Editing an antibody Fv against a DUF2442 domain protein

The target is a DUF2442 domain-containing protein from Francisellaceae.

Target sequence: MYWDIKKVNYKQHLKLEVEFVDGLKGDVCFAIDNLRGVFEPLKNTAEFKKFFIGNGHTIVWDCGVDVAPDRLHKDIKNKGVCIL

Starting Fv, with heavy (H:) and light (L:) chains each numbered sequentially: VH: EVQLQESGPSLVKPSQTLSLTCSVTGDSVDVDEWSWIRKFPGNKLEYMGYILYDGETLYHPSLKSRISITRDTSKNQYYLQLNSVTTEDTATYYCARDELRYWGQGTSVTVSS VL: DIVLTQSPATLSVTPGDSVSLSCRASQSVGLLLHWYQQKSHESPRLLIKYTDQLLSGIPSRFSGSGSGTDFTLSINSVETEDFGMYFCQQDKDIPPTFGGGTKLEIK

Predicted starting complex, target first:
Amino acid sequence: MYWDIKKVNYKQHLKLEVEFVDGLKGDVCFAIDNLRGVFEPLKNTAEFKKFFIGNGHTIVWDCGVDVAPDRLHKDIKNKGVCIL
Amino acid sequence: EVQLQESGPSLVKPSQTLSLTCSVTGDSVDVDEWSWIRKFPGNKLEYMGYILYDGETLYHPSLKSRISITRDTSKNQYYLQLNSVTTEDTATYYCARDELRYWGQGTSVTVSS
Amino acid sequence: DIVLTQSPATLSVTPGDSVSLSCRASQSVGLLLHWYQQKSHESPRLLIKYTDQLLSGIPSRFSGSGSGTDFTLSINSVETEDFGMYFCQQDKDIPPTFGGGTKLEIK
């Protein structure tokens, strides 16, 4: 899909840069107050950095959390950033 | 409840190194970003940099050659070292955490001969 | 560096007035614009993250809006405890920067 994630880079605390297969680039920022439930482990700096691109072309963390790439793409296209 | 307290000298001479300590008490939150911010005379705020629990640092580019932020996790203390100070480094210095959600009381530092 | 310009520099109001404080960025910061309050002899206090996300414990009379380069902090019916300095701050780019502040004072 055009919102498949091609590359993810750590930029700084709670912030990633993503690039999609269609060439769109933008930032994904994690609001600490939204890191609840299954996302709670990402508050830990070491866990936050253990991300990779999974088989579904999504961002996946070692703790088992993933994020849907279609929302990331939509927000970055429309607003220049996705805040999760 | 998390509490932050800055400590260190209130007067430093030009060309010396400014050293400040941020002491942390209470239960920590899961995200451990520790920042230093300063407020100049005239109400101008400057973000100086952070250290993360894993030791990663990020510094203001204009300070990068003279700043060091370090930590001692066994003491729950975070440190600011600013080398080669001038009178332009006169400010109130704050430590803060968790994306600047919790701030210390601030400590006033004057750089004067 | 991204420059944040706050206006007005001083805003004199009577309690009960509603006010808007402006923050303009020299280039787009998307939604990465945050608001702080600092009362006399106190430390800064985070009010709003990411343009419009009100922190827990902040009164609902505070709200934020905007995107890109133009942002507004609104206070509906100012209370006496609201007087002080207000700063905007961006963290889109390194270095993060603050605006010069708006002083909200009693008329």

All complexes described here were modeled, so every structure and binding outcome is a prediction rather than a measurement.

1. The first candidate paired H:Leu58His in CDR-H2 with L:Ile94Leu in CDR-L3. H:Leu58 had rested against target Gln12, which L:Ile94 only grazed. The pair was expected to reduce affinity, and the starting design remained the running best. H:His58 found no stable partner, while L:Leu94 still only brushed Gln12. The hydrogen bonds from H:Glu33 and H:Tyr50 to target His13 also disappeared, although H:Tyr53 gained contact with target Thr45, Ala46 and Lys49. The loosened hold on His13 may explain the result, but neither edit could be blamed individually.

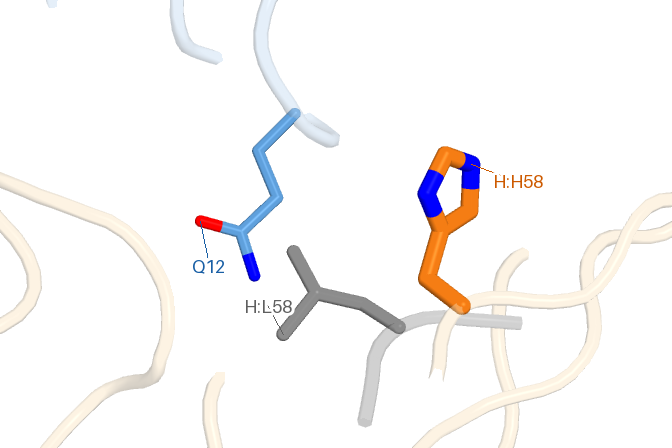
H:Leu58His beside target Gln12, with the old side chain in gray, the new one in orange and the target in blue. Each close-up shows one of several predicted models, with close polar atoms joined by dashes; some don't hold up in repeat predictions, and the text doesn't count them.

2. H:Asp32Gly removed a CDR-H1 side chain that lay at the fringe of target Lys43 and Thr45, both helical residues. By the model, this candidate was far less likely to bind, and it was dropped. No reliable binding arrangement emerged. Such faint contacts did not explain so large an effect, though glycine may have made the loop too flexible.

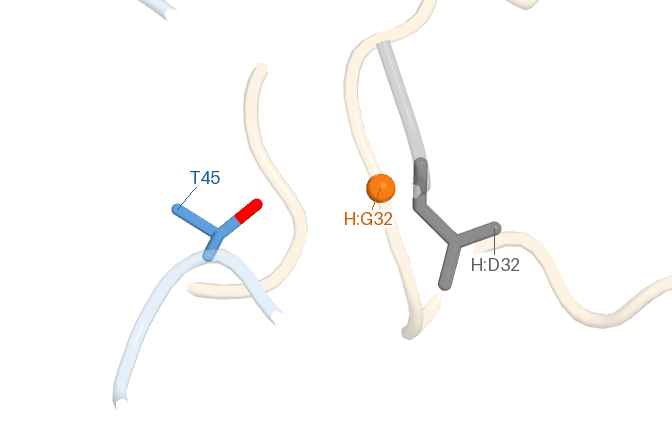
H:Asp32Gly near target Thr45, with the variant laid onto the earlier design's pose.

3. Next came H:Tyr50Val in CDR-H2 together with H:Asp98Lys in CDR-H3. H:Tyr50 had lain against target His13 and hydrogen-bonded to its backbone, whereas H:Asp98 had only skimmed target Ile32. A large reduction in affinity was expected, so neither edit was kept. The model could not place this Fv with any certainty. Valine lacks tyrosine's reach and hydroxyl, and lysine reversed a charge, so either edit could have been responsible.

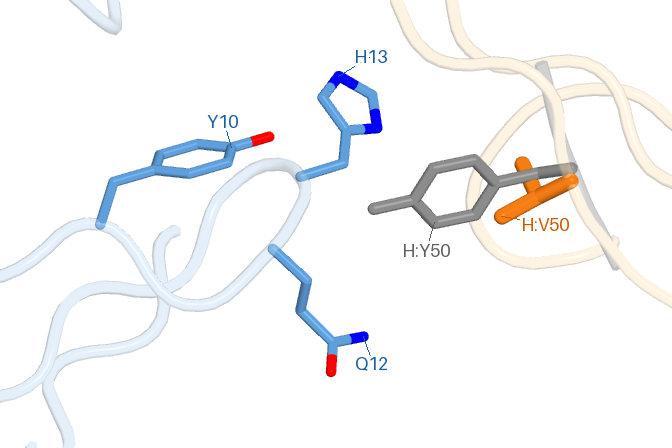
H:Tyr50Val near target Tyr10, Gln12 and His13, with the variant laid onto the earlier design's pose.

4. H:Glu33Asp shortened an acidic CDR-H1 residue that had packed against target His13 and formed a hydrogen bond with it. The model judged the candidate less likely to bind, leaving the running best unchanged. The Fv shifted on the target, with H:Asp33 now bonding to Tyr10 and the His13 backbone. H:Asp98 picked up a hydrogen bond to His13, but H:Tyr50 and H:Leu52 lost their hold on that residue. Glutamate's extra methylene probably let it reach the histidine without displacing its neighbors.

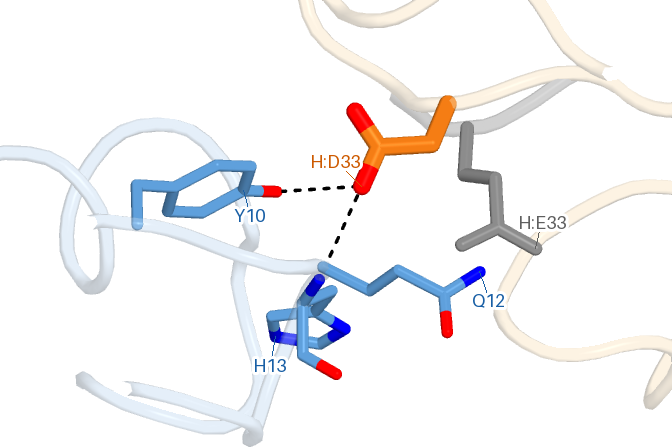
H:Glu33Asp with target Tyr10, Gln12 and His13, the old binder laid onto the new pose.

5. H:Tyr50Phe took only the hydroxyl from the CDR-H2 residue that met target His13 through packing and a backbone hydrogen bond. This edit was expected to reduce affinity sharply and was discarded. The modeled complex had no dependable pose. Because the aromatic ring was retained, the result suggested that the hydroxyl's bond helped fix the Fv in place.

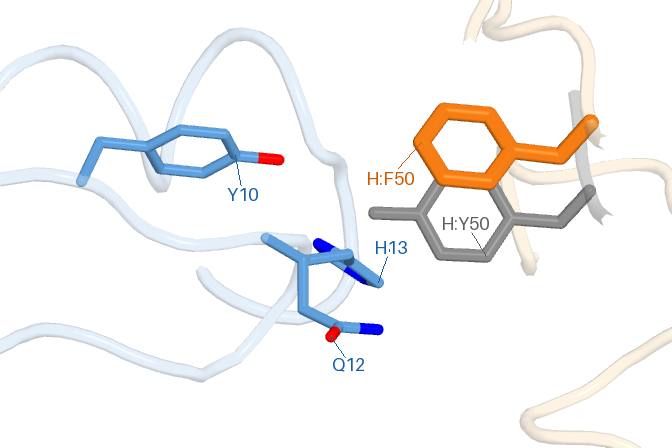
H:Tyr50Phe near target Tyr10, Gln12 and His13.

6. In CDR-L1, L:Gly30Thr added a side chain where glycine had made only glancing contact with target Lys79. The candidate was much more likely to bind, by the model, and became the running best. L:Thr30 settled against target Gly80 and Val81, while H:Glu99 eased away from target Leu14. A small branched side chain suits such a loop surface, since it can cover exposed nonpolar atoms without demanding much room. Replacing glycine may also have steadied CDR-L1.

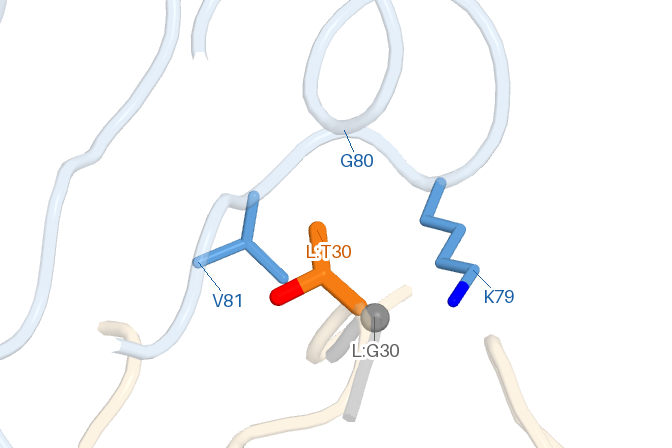
L:Gly30Thr with target Lys79, Gly80 and Val81.

7. H:Asp32Gly was tried on the new running best, where the aspartate packed against target Thr45 and hydrogen-bonded to both its side chain and its backbone. The edit was expected to reduce affinity and was not carried forward. Glycine scarcely reached Thr45. H:Tyr53 moved onto Thr45, Ala46 and Lys49, while H:Glu33, H:Tyr50 and H:Leu52 lost interactions with target His13. The aspartate thus appeared to anchor this side of the interface.

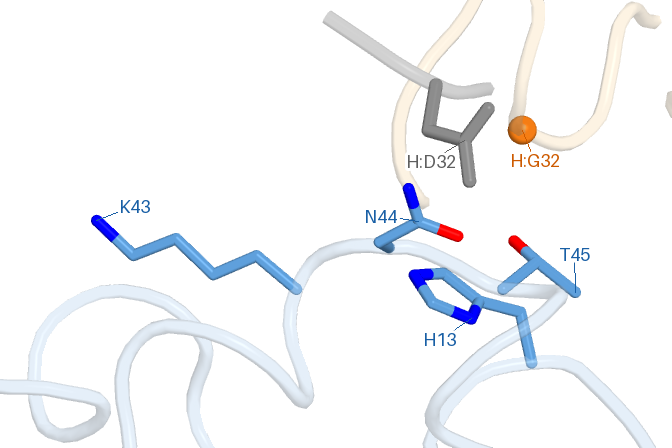
H:Asp32Gly with target His13, Lys43, Asn44 and Thr45.

8. H:Tyr50Lys put a flexible, positively charged chain in place of the ring that leaned on target His13 and bonded to its backbone. By the model, binding became far less likely, and the tyrosine stayed. H:Lys50 merely brushed target Gln12, and the hydrogen bonds from H:Glu33 to His13 and from H:Glu56 to target Tyr10 were lost. Lysine can donate a hydrogen bond, but this site apparently needed a polar group held in position by a rigid ring.

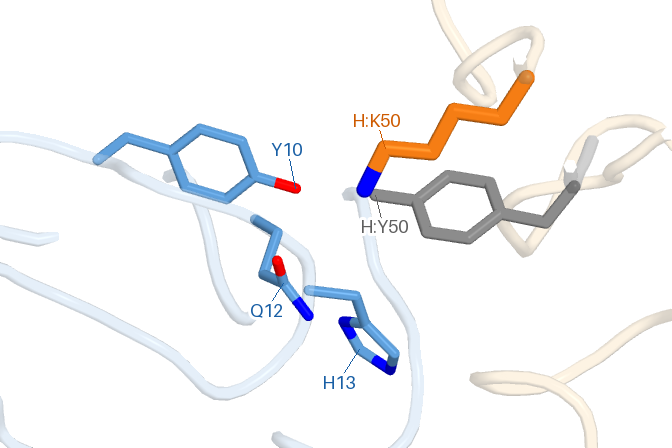
H:Tyr50Lys with target Tyr10, Gln12 and His13.

9. This candidate combined H:Arg101Phe in CDR-H3 with L:Leu31Met in CDR-L1. The arginine had lain along target Ile32 and formed a salt bridge with Asp33, and the leucine had covered target Lys79, Val81 and Ile83. Together the edits were expected to reduce affinity greatly, and both were set aside. H:Phe101 made no lasting contact, L:Met31 retained only Val81, and the bonds around target His13 were rearranged. Phenylalanine cannot pair with a carboxylate, so the missing salt bridge was a plausible cause, though the two edits were not separated.

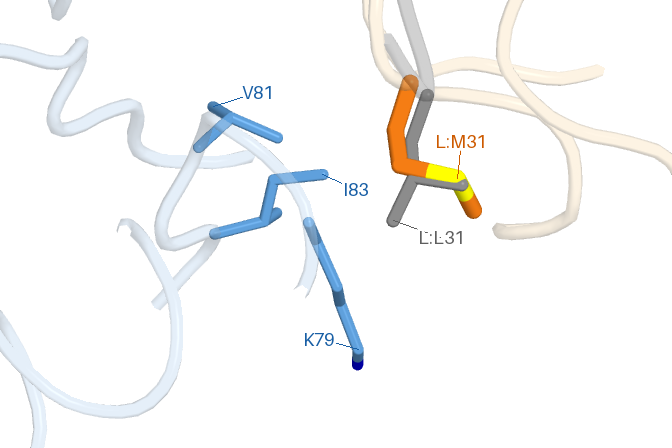
L:Leu31Met with target Lys79, Val81 and Ile83.

10. H:Tyr53Phe in CDR-H2 was tested with H:Glu99Gln in CDR-H3. The tyrosine had no consistent target contact, and the glutamate hovered at the edge of target Leu14, Phe30 and Ile32. The pair was expected to enhance affinity, and the running best took on both edits. H:Phe53 just reached target Thr45. H:Gln99 nestled against Leu14 and Ile32 and hydrogen-bonded to the backbone of Phe30 and Ile32. A neutral amide can both donate and accept hydrogen bonds, and is easier to bury among nonpolar residues than a carboxylate. That made glutamine the likelier contributor, although it was never tested alone.

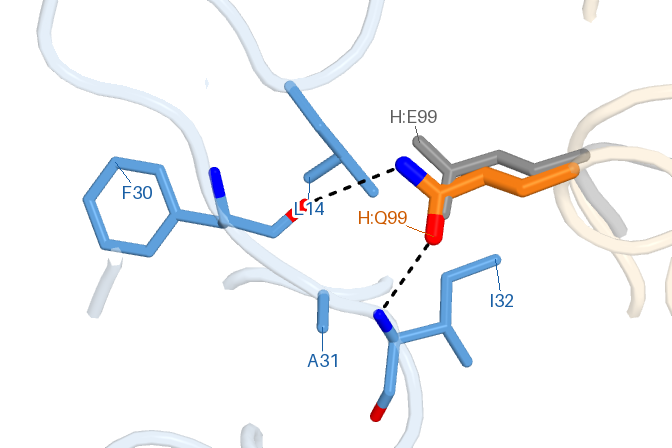
H:Glu99Gln with target Leu14, Phe30, Ala31 and Ile32.

11. H:Asp32Gly was then applied to this background, in which the aspartate touched target Asn44 and Thr45 and kept its hydrogen bonds to the latter. The model rated the candidate less likely to bind, so the aspartate was retained. Glycine again left Thr45 nearly untouched. H:Phe53 moved against the Thr45 to Lys49 stretch as H:Glu33 and H:Tyr50 let go of target His13. As in candidates 1 and 7, extra packing by residue H:53 did not seem to compensate for losses at the histidine.

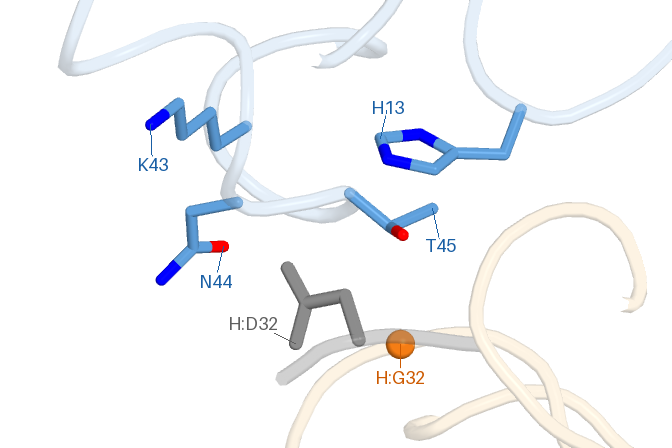
H:Asp32Gly near target His13, Lys43, Asn44 and Thr45.

12. H:Asp54Leu replaced a CDR-H2 residue that sat against target Thr45 and formed a salt bridge with Lys49. Affinity was expected to fall steeply, and the running best stood. H:Leu54 packed against target Ala46 instead, and H:Glu33 lost its hydrogen bond to target His13. Leucine is similar to aspartate in shape but has no charge, which suggested that pairing with Lys49 mattered more here than nonpolar contact.

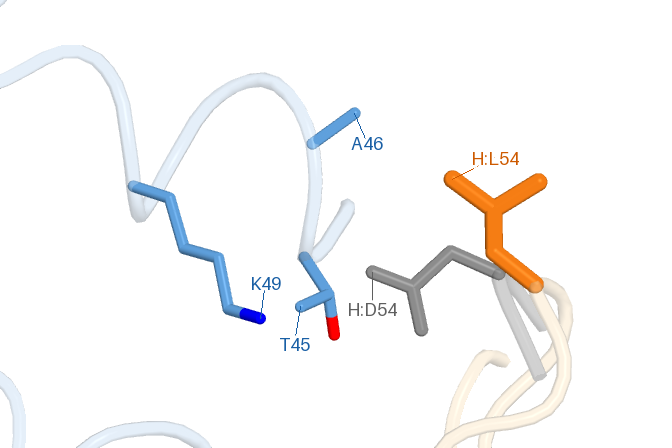
H:Asp54Leu with target Thr45, Ala46 and Lys49.

13. L:Leu31Met returned, this time with L:Gln53Leu in CDR-L2. L:Leu31 had spanned target Lys79, Val81 and Ile83, while L:Gln53 had lightly touched target Ala31, Asn34 and Ile83. This combination was less likely to bind, by the model, and was not adopted. L:Met31 kept Lys79 and Val81 but missed Ile83, which L:Leu53 only grazed. H:Glu33 and H:Tyr50 also lost their bonds to target His13. Branched leucine may have fitted the patch better than methionine, but that edit was never isolated, and the local contacts did not explain the changes at His13.

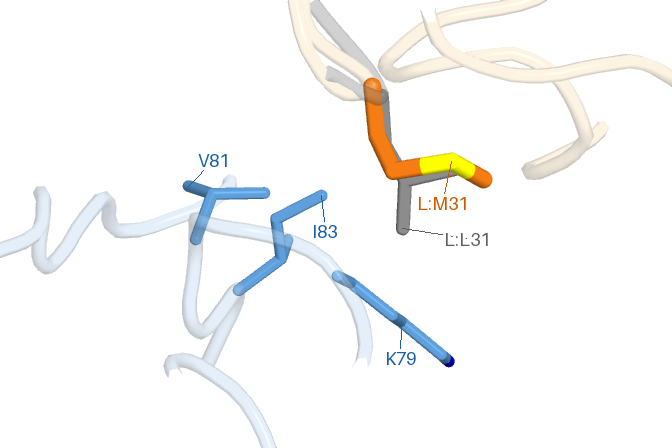
L:Leu31Met near target Lys79, Val81 and Ile83.

14. H:Glu56Leu altered a CDR-H2 residue that packed against target Tyr10, hydrogen-bonded to it and formed a salt bridge with target Lys49. The edit was expected to reduce affinity substantially, so the glutamate stayed. H:Leu56 kept only a faint contact with Lys49, and H:Glu33 and H:Tyr50 disengaged from target His13. The carboxylate had probably tied the Tyr10 strand and the Lys49 helix to the same antibody loop, which a hydrocarbon side chain could not do.

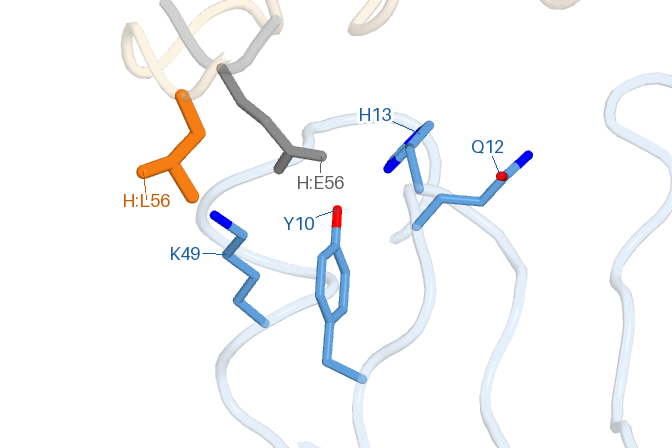
H:Glu56Leu with target Tyr10, Gln12, His13 and Lys49.

15. L:Leu32Gln introduced an amide at a CDR-L1 position that had rested on target Cys29. The model found this candidate more likely to bind, and it became the running best. L:Gln32 preserved the Cys29 contact, added packing against target Val81 and hydrogen-bonded to target Lys15 and Asp27. H:Arg101 gained packing on target Ile32, while the L:Lys92 backbone gave up a bond to Lys15. Glutamine likely suited this mixed surface because its methylenes could pack while its amide accepted a bond from lysine and donated to aspartate.

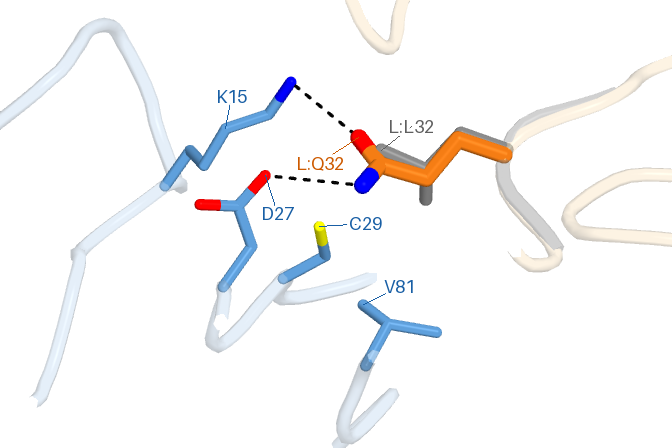
L:Leu32Gln with target Lys15, Asp27, Cys29 and Val81.

Candidate 15 was the best overall, carrying L:Gly30Thr, H:Tyr53Phe, H:Glu99Gln and L:Leu32Gln. Its interface was modeled with confidence, and it was predicted to be far more likely to bind than the starting Fv.

Final sequences: VH: EVQLQESGPSLVKPSQTLSLTCSVTGDSVDVDEWSWIRKFPGNKLEYMGYILFDGETLYHPSLKSRISITRDTSKNQYYLQLNSVTTEDTATYYCARDQLRYWGQGTSVTVSS VL: DIVLTQSPATLSVTPGDSVSLSCRASQSVTLQLHWYQQKSHESPRLLIKYTDQLLSGIPSRFSGSGSGTDFTLSINSVETEDFGMYFCQQDKDIPPTFGGGTKLEIK

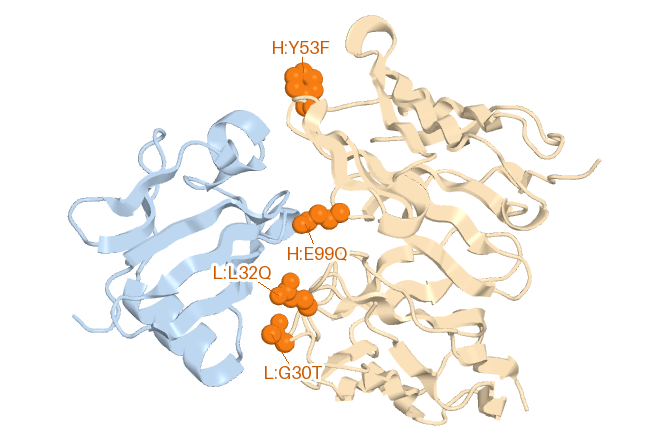
The whole final complex, with the target in pale blue, the binder in pale orange and side chains that differ from the start as orange spheres.

The predictions favored a binder that held target His13 between a tyrosine at H:50 and a glutamate at H:33, with H:Leu52 alongside. Nearby, they favored acidic side chains: H:Asp32 for target Thr45, H:Asp54 for Lys49, and H:Glu56 for both Tyr10 and Lys49. The best design also kept H:Leu58 on target Gln12, H:Arg101 on Ile32 and Asp33, and L:Tyr50 on Cys29, Ala31 and Ile83.

Predicted gains came with neutral polar residues that could also pack. These were threonine at L:30 beside L:Leu31 on the target's Gly80 and Val81 loop, glutamine at L:32 for Lys15 and Asp27, and probably glutamine at H:99 for the backbone of Phe30 and Ile32. The models argued against glycine at H:32, a shorter acid at H:33, replacing H:Tyr50 even with phenylalanine, and trading salt bridges for hydrophobic side chains.